Mutations in a nanobody against holo-[acyl-carrier-protein] synthase

The target was holo-[acyl-carrier-protein] synthase from the Parcubacteria group, possibly a single domain of it: MNSVRKNIGFDLVEIARFKKLGKNAPFFKKVFTERERLYCFLYKNPFPHLAGIFAAKEAAAKALGVNKFPFAAIEVRHAPSGKPELWLGGKRIKRVAVSISHTDTAAGAVVIVNGR

The starting nanobody, numbered sequentially rather than by an antibody scheme: QVQLVETGGGLVQAGGSLRLSCAASGRLFSESLMAWFRQAPGTEREFVALISSDGLKFYADSVKGRFVISRDNDKNMAYLQMNSLKSEDTAIYYCGAGTGDRYGNVGSPNYYDYWGQGTQVTVSS

Folding the sequences together gives this model.
């Protein structure tokens, strides 16, 4: 019997979690790369984007089955189209699809790992 | 403690190119976030491009694909190569430096501690 198993990760994060932290909190350096922080802080309201990137990292860890992964080791980048991408060790993870979305109060991300 | 001087502005026809330079003095240039902003008459100073101390680059949507920011830490210089210029690019261009260890809205002029006097870019049709 051929069992098809898709590696999928999902995470949902309250944006208020990031609003409570000061912009100078050590948390931001621990979780986000410099690239991710600069991307978010170009927006007038950076918190939905910070939450979205955080959710994508959580979803990626679940989809890749990595429990000890330092948050800053996975990097979320954006293609010229605006489409999110995952990077590890300076290389894009091409077999991964990621989607990020947010409301006024929450951000979510889905990561799907294609076995091929 | 940081002084910034912009050069390279001038009059150019639409579709043309200019290269702006920002000469910095002071010990902290290699550690600074450098940015270009511009201000047209009757408007507020708007973000154009930034480059981090490690060379990460970000652009305003209005200039993406046409402008290239760069830096040379050995010469304490930041540059803005402006290609495919349009009349709406006409403005005074300012170089700014952010030296803080804190995070804030880097697209806002208020983030930057040091500014040059600006250089005029005029794009004629």
């Amino acid at each position: 019997m051929n069992s098809v198993r898709k590696n999928i990760g999902f995470d949902l994060v309250e944006i208020a979690r990031f609003k409570k932290l000061g912009k100078n909190a050590p948390f931001f350096k621990k979780v986000f790369t410099e690239r991710e922080r600069l991307y978010c802080f170009l927006y007038k309201n950076p918190f939905p984007h910070l939450a979205g990137i955080f959710a994508a990292k959580e979803a990626a860890a679940k989809a890749l089955g990595v429990n000890k992964f330092p948050f800053a080791a996975i990097e979320v980048r954006h293609a010229p189209s605006g489409k999110p991408e995952l990077w590890l060790g300076g290389k894009r993870i091409k077999r991964v699809a990621v989607s990020i979305s947010h409301t006024d109060t929450a951000a979510g991300a889905v990561v799907i790992v294609n076995g091929r | 403690q940081v002084q910034l001087v912009e050069t390279g502005g001038g009059l150019v026809q639409a579709g043309g190119s200019l290269r702006l330079s920002c000469a910095a003095s002071g010990r902290l240039f290699s550690e600074s976030l450098m940015a270009w902003f511009r201000q047209a008459p009757g408007t507020e100073r708007e973000f154009v491009a930034l480059i981090s101390s490690d060379g990460l680059k970000f652009y305003a949507d209005s200039v993406k694909g046409r402008f290239v920011i760069s830096r040379d830490n050995d010469k304490n210089m930041a540059y803005l190569q402006m290609n495919s210029l349009k009349s709406e690019d006409t403005a005074i261009y300012y170089c700014g430096a952010g030296t803080g260890d804190r995070y804030g809205n880097v697209g806002s002029p208020n983030y930057y501690d040091y500014w040059g006097q600006g250089t005029q870019v005029t794009v004629s049709s």

All structures and binding outcomes here were computed, and none was measured.

Trial 1. The binder received Leu56→Ile in CDR2 and Arg102→Lys in CDR3. Leu56 had rested against the target's helical Glu34, Arg35 and Leu38, while Arg102 only grazed target Asn24. With both mutations, predicted binding came out stronger than for the starting design, and the variant became the baseline. Ile56 kept the same neighbors, and Lys102 held no steady contact. The stiffer, β-branched isoleucine may have fitted the helix better, but neither mutation could be credited alone.

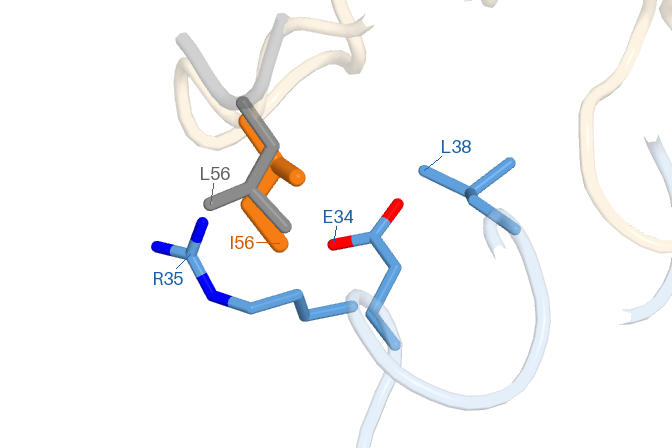
Leu56→Ile beside target Glu34, Arg35 and Leu38, with the old side chain gray, the new one orange and target residues blue. The close-ups each come from a single predicted structure, whose polar contacts are dashed; the discussion ignores those that don't recur across predictions.

Trial 2. Leu33→Gly changed a CDR1 residue that lay against target Leu38. Predicted binding went down sharply, and the variant could not be placed reliably on the target. Glycine has no side chain and frees the backbone, so it probably removed both a hydrophobic contact and support for nearby binder loops.

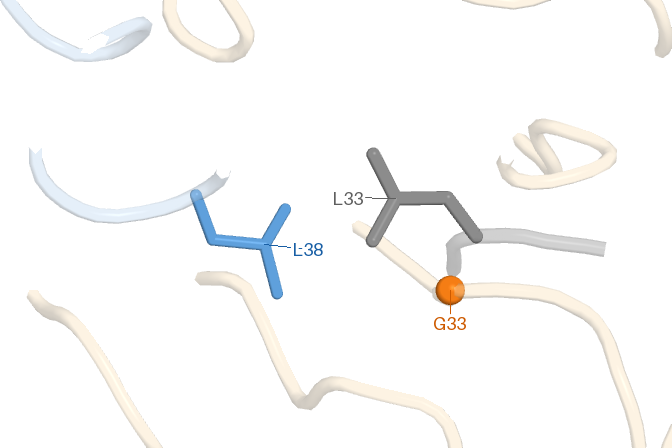
Leu33→Gly beside target Leu38.

Trial 3. Ile56→Met replaced the binder's contact with target Glu34, Arg35 and Leu38. With methionine in place, modelled binding was far weaker than for the baseline, and no dependable complex emerged. Methionine is also hydrophobic, but longer and more flexible, which suggested that shape mattered here.

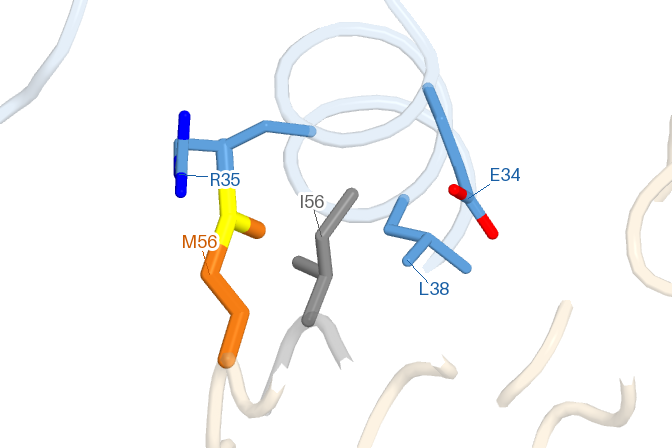
Ile56→Met beside target Glu34, Arg35 and Leu38.

Trial 4. Asp54→Pro removed a CDR2 negative charge that sat near the target's likewise negative Glu34. The complex was predicted to form less readily. Pro54 only brushed Glu34, and binder Val106 gained contact with target Leu38. Any relief from repulsion was perhaps outweighed by disturbing the CDR2 turn, since aspartate suits tight turns and proline restricts the backbone.

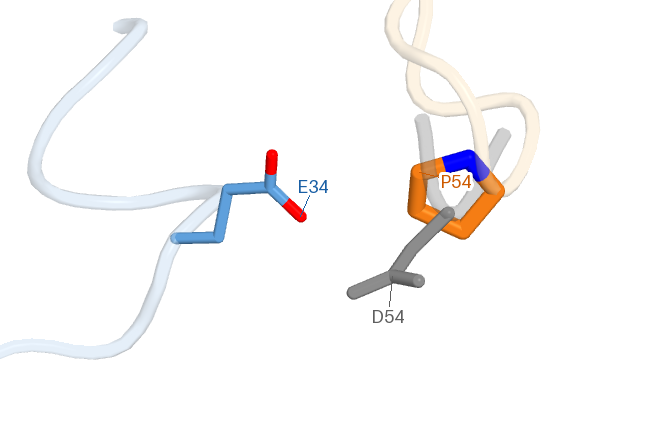
Asp54→Pro beside target Glu34.

Trial 5. Ile56→Phe put an aromatic ring at the binder position facing target Glu34, Arg35 and Leu38. Its predicted binding was judged much worse than the baseline's, with no trustworthy placement on the target. Together with the methionine result, this suggested room for a compact, branched side chain and little more.

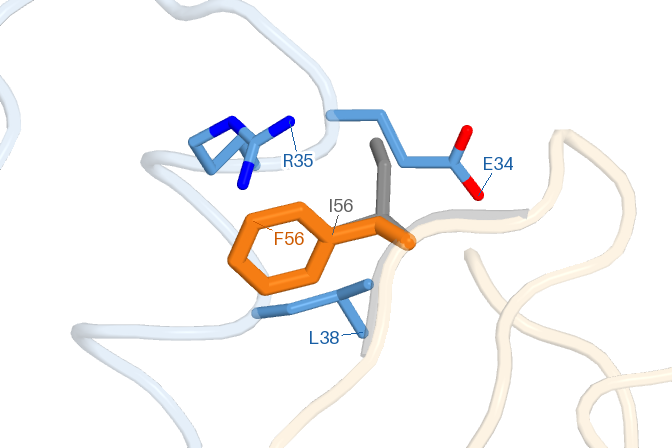
Ile56→Phe, overlaid on the earlier design's pose, with target Glu34, Arg35 and Leu38.

Trial 6. Gly98→Ala added a methyl group at the base of CDR3, where the glycine had no lasting contact with the target. With alanine, predicted binding came out stronger, and this became the baseline. Ala98 also stayed clear of the target, but binder Val106 gained contact with target Phe41. The benefit was presumably indirect: alanine allows fewer backbone conformations and may have steadied the loop.

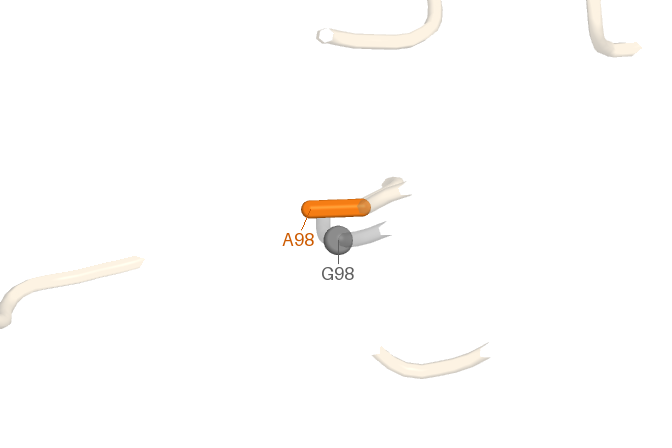
Gly98→Ala, with no target residue near enough to be drawn.

Trial 7. Leu50→Gly removed a CDR2 side chain that leaned on target Leu42. Modelled binding dropped steeply, and the binder found no convincing position. Burying one leucine against another shields both from water, so glycine probably left a cavity in a hydrophobic part of the interface.

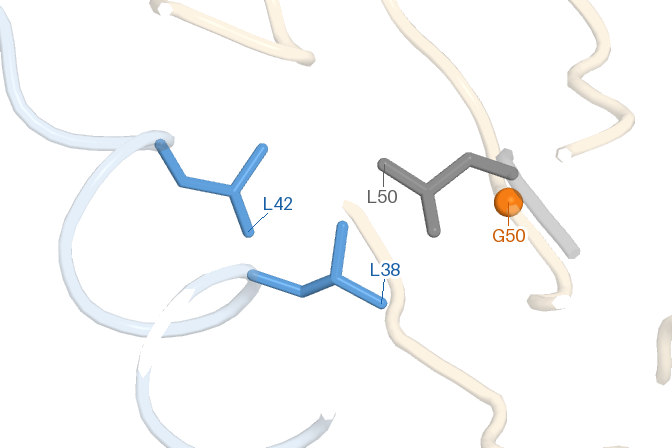
Leu50→Gly beside target Leu38 and Leu42.

Trial 8. Ile56→Val and Phe58→Met were made together in CDR2. Ile56 had touched target Glu34, Arg35 and Leu38, and Phe58 had covered Arg35, Leu38, Tyr39 and Leu42. With both in place, predicted binding was weaker than for the baseline. Val56 no longer reached Glu34, Met58 kept the ring's neighbors, and binder Ser52 gained a hydrogen bond to Glu34. The smaller side chains may have covered the helix less fully, though their effects could not be separated.

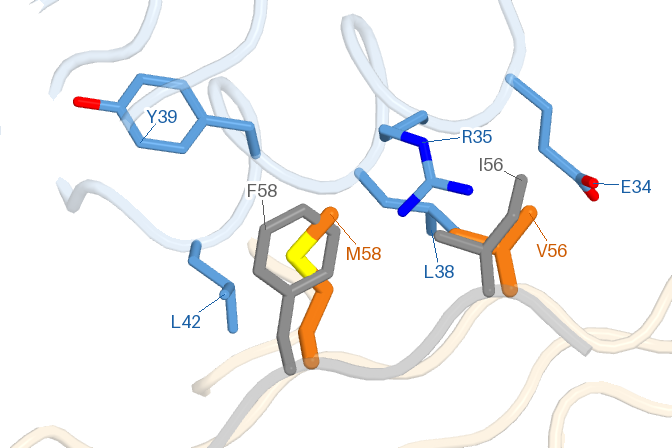
Ile56→Val and Phe58→Met beside target Glu34, Arg35, Leu38, Tyr39 and Leu42.

Trial 9. The binder underwent Asp54→Tyr and Asp101→Thr. Asp54 had been near target Glu34, and Asp101 in CDR3 had formed a salt bridge with target Lys29. The complex was predicted to form far less readily, and its arrangement was unreliable. Threonine cannot make that salt bridge, and tyrosine may have disturbed the CDR2 turn, so either mutation could have been responsible.

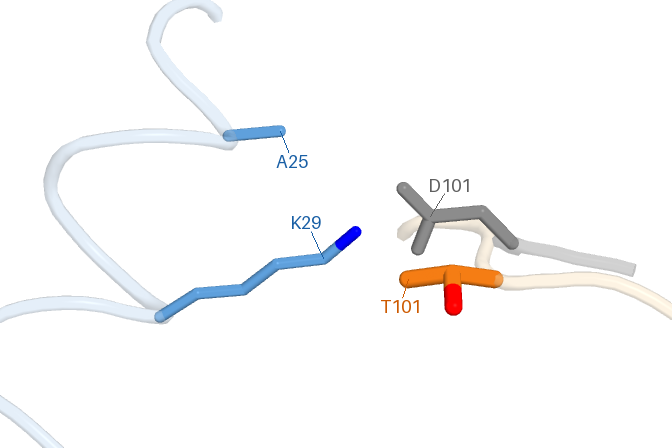
Asp101→Thr beside target Ala25 and Lys29.

Trial 10. Tyr103→Arg replaced a CDR3 ring that lay against target Gly22 and Phe41. The variant's predicted binding was judged worse than the baseline's. Arg103 kept Gly22 but exchanged Phe41 for target Phe28. A flexible, positive side chain was probably a poor substitute for a flat ring on a surface bordered by lysines and arginines.

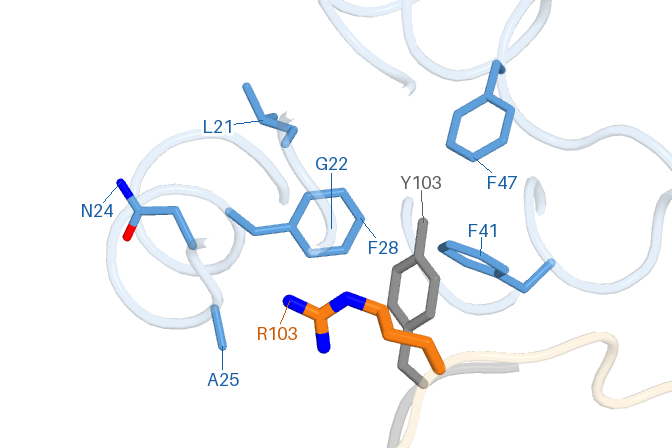
Tyr103→Arg among target residues including Gly22, Phe28 and Phe41.

Trial 11. Gly104→Tyr added a ring in CDR3, where glycine had only skimmed target Phe41. With this mutation, computed binding came out stronger, and it joined the baseline. Tyr104 settled against target Lys23, Phe41 and Phe47, probably covering an aromatic patch that glycine had left open. Elsewhere, binder Leu50 gained contact with target Leu38 as binder Leu33 drew away from it. The backbone of binder Asp101 hydrogen-bonded to target Arg37, and binder Tyr103 to target Glu34.

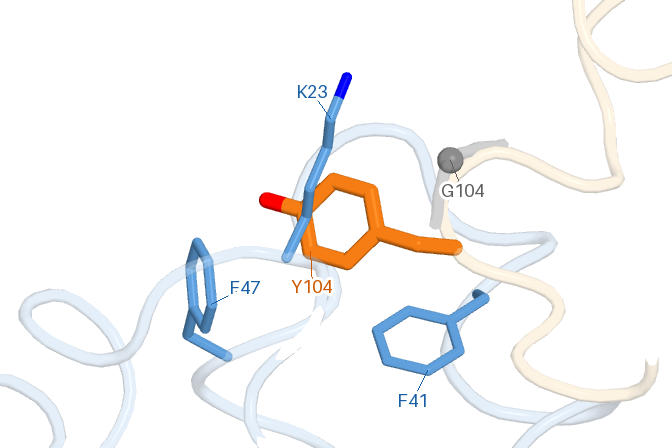
Gly104→Tyr beside target Lys23, Phe41 and Phe47.

Trial 12. Leu33→Arg changed the CDR1 residue that now only grazed target Leu38. Predicted binding went down. Arg33 made glancing contact with target Glu34 and Leu38, without a salt bridge. Binder Tyr103 gained contact with target Arg37 and Phe41, while Asp101 lost its backbone hydrogen bond to Arg37. As with glycine here, the result suggested that leucine helped position the neighboring CDR3.

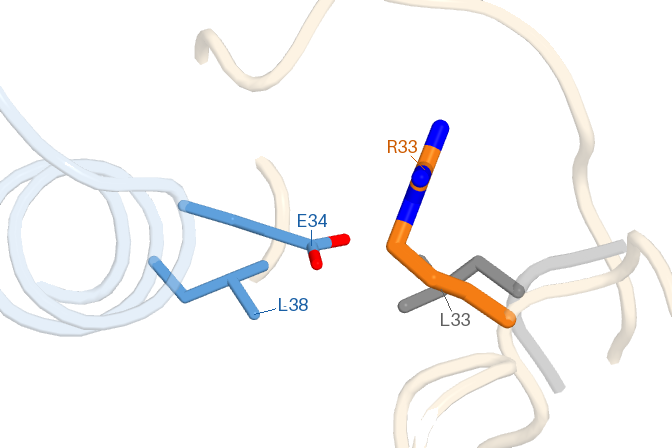
Leu33→Arg beside target Glu34 and Leu38.

Trial 13. Asn105→Gln lengthened a CDR3 side chain that had lightly touched target Phe41. With glutamine in place, modelled binding was weaker than for the baseline. Gln105 hydrogen-bonded to the backbone of target Lys44, so the contacts did not explain the decline. The shorter asparagine may have better suited the loop's own shape.

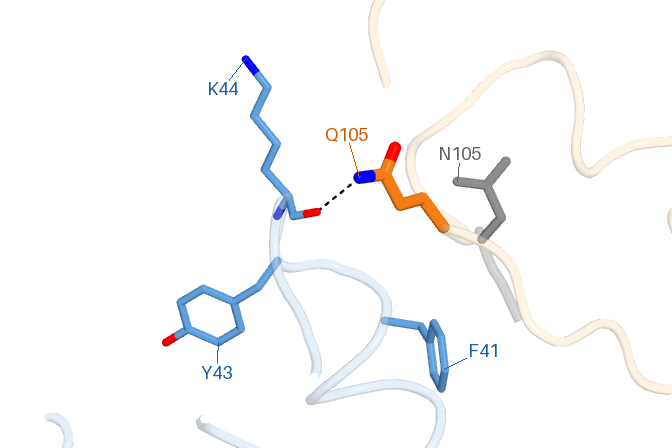
Asn105→Gln beside target Phe41, Tyr43 and Lys44.

Trial 14. Asn105→Arg put a long, charged side chain at the same binder position beside target Phe41. The complex was predicted to form less readily. Arg105 lay along target Tyr43 and Lys44. Binder Asp101 traded its backbone hydrogen bond to target Arg37 for a salt bridge, and Tyr103 switched its hydrogen bond from target Glu34 to the backbone of target Phe18. Binder Leu33 displaced Leu50 at target Leu38. Again, a longer residue seemed to suit the loop less well.

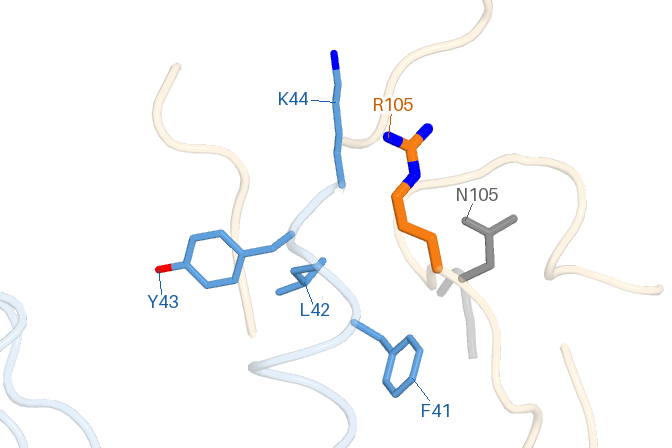
Asn105→Arg beside target Phe41, Leu42, Tyr43 and Lys44.

Trial 15. Tyr104→Ser and Gly107→Arg were combined in CDR3. Tyr104 had covered target Lys23, Phe41 and Phe47, while Gly107 just reached Phe41 and Leu42. The variant's predicted binding was judged far worse. Ser104 retained only a faint contact with Phe41, and Arg107 pressed against Leu42. Despite some gains elsewhere, binder Leu50 lost target Leu38 and Leu42, and binder Phe58 lost Arg35. Removing the ring probably hurt, as trial 11 implied, but arginine may also have pushed CDR2 away.

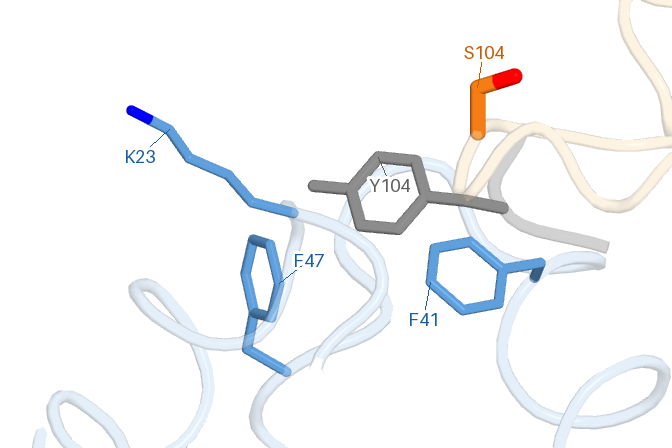
Tyr104→Ser beside target Lys23, Phe41 and Phe47.

Trial 16. Tyr103→Leu replaced the binder ring that now hydrogen-bonded to target Glu34 and rested on Glu34 and Leu38. With leucine, predicted binding came out weaker than for the baseline. Leu103 turned to target Phe28 and Phe41, binder Asp101 lost its backbone bond to target Arg37, and binder Leu33 again replaced Leu50 at Leu38. Neither leucine nor arginine offered a flat ring with a hydroxyl, which was probably the useful combination.

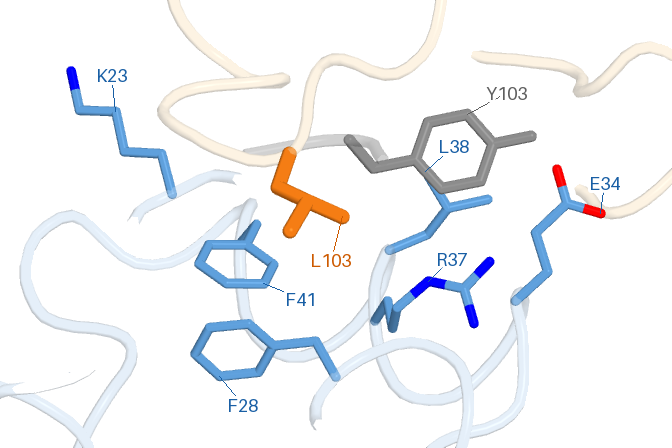
Tyr103→Leu among target residues including Phe28, Glu34, Leu38 and Phe41.

Trial 17. The binder received Ser52→Lys and Asp101→Glu. Ser52 in CDR2 had hydrogen-bonded to target Glu34, while Asp101 had formed a salt bridge with target Lys29 and a backbone hydrogen bond to Arg37. Predicted binding fell sharply, leaving no credible complex. Both new charges looked complementary to the target, but the longer side chains may not have fitted. Neither mutation was tested alone.

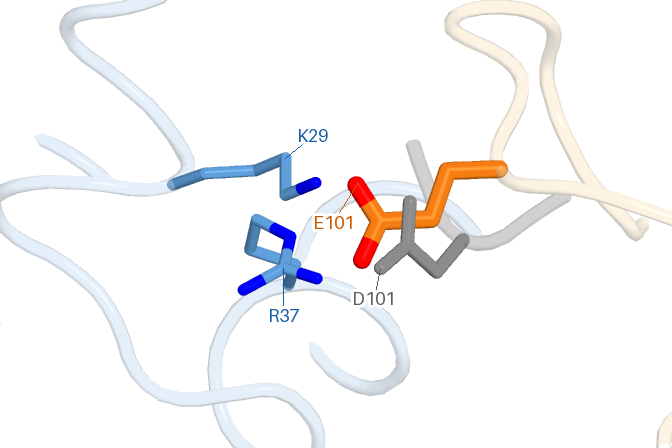
Asp101→Glu, overlaid on the earlier design's pose, with target Lys29 and Arg37.

The best design was the baseline from trial 11, carrying Leu56→Ile, Gly98→Ala, Arg102→Lys and Gly104→Tyr. It was predicted to bind far better than the starting nanobody, with a confidently modelled interface.

Its sequence was: QVQLVETGGGLVQAGGSLRLSCAASGRLFSESLMAWFRQAPGTEREFVALISSDGIKFYADSVKGRFVISRDNDKNMAYLQMNSLKSEDTAIYYCGAATGDKYYNVGSPNYYDYWGQGTQVTVSS

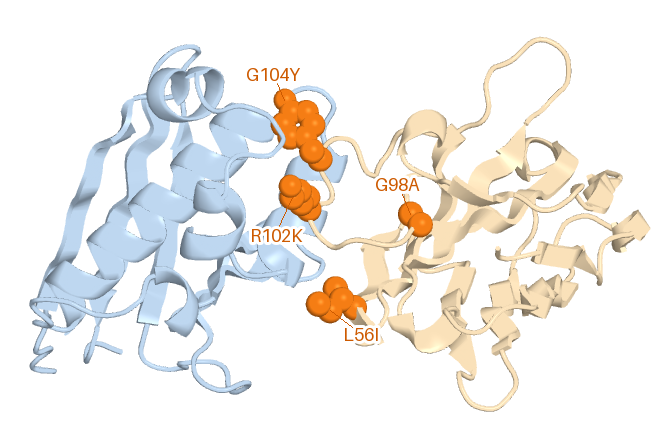
The whole final complex, with the target pale blue, the binder pale orange and the side chains that differ from the start as orange spheres.

For this target, the predictions favored hydrophobic cover over the helix bearing Leu38, Phe41 and Leu42. The binder supplied it through Phe47, Leu50, Phe58 and Val106, with a compact, branched Ile56 against target Glu34, Arg35 and Leu38. In CDR3, they favored tyrosine at 104 against target Lys23, Phe41 and Phe47, and tyrosine at 103 reaching target Glu34. Short polar residues completed the interface, binder Ser52 with target Glu34 and Asp101 with Lys29 and Arg37, although both were changed only alongside other mutations. Alanine at 98 and leucine at 33 appeared to help by supporting the loops.

The predictions disfavored glycine in place of binder Leu33 or Leu50, methionine or phenylalanine at 56, proline at 54, arginine at 33, arginine or leucine at 103, and longer side chains at 105. Adding a hydrogen bond or removing a like charge was not enough to improve predicted binding, and the fit of each side chain seemed to matter more.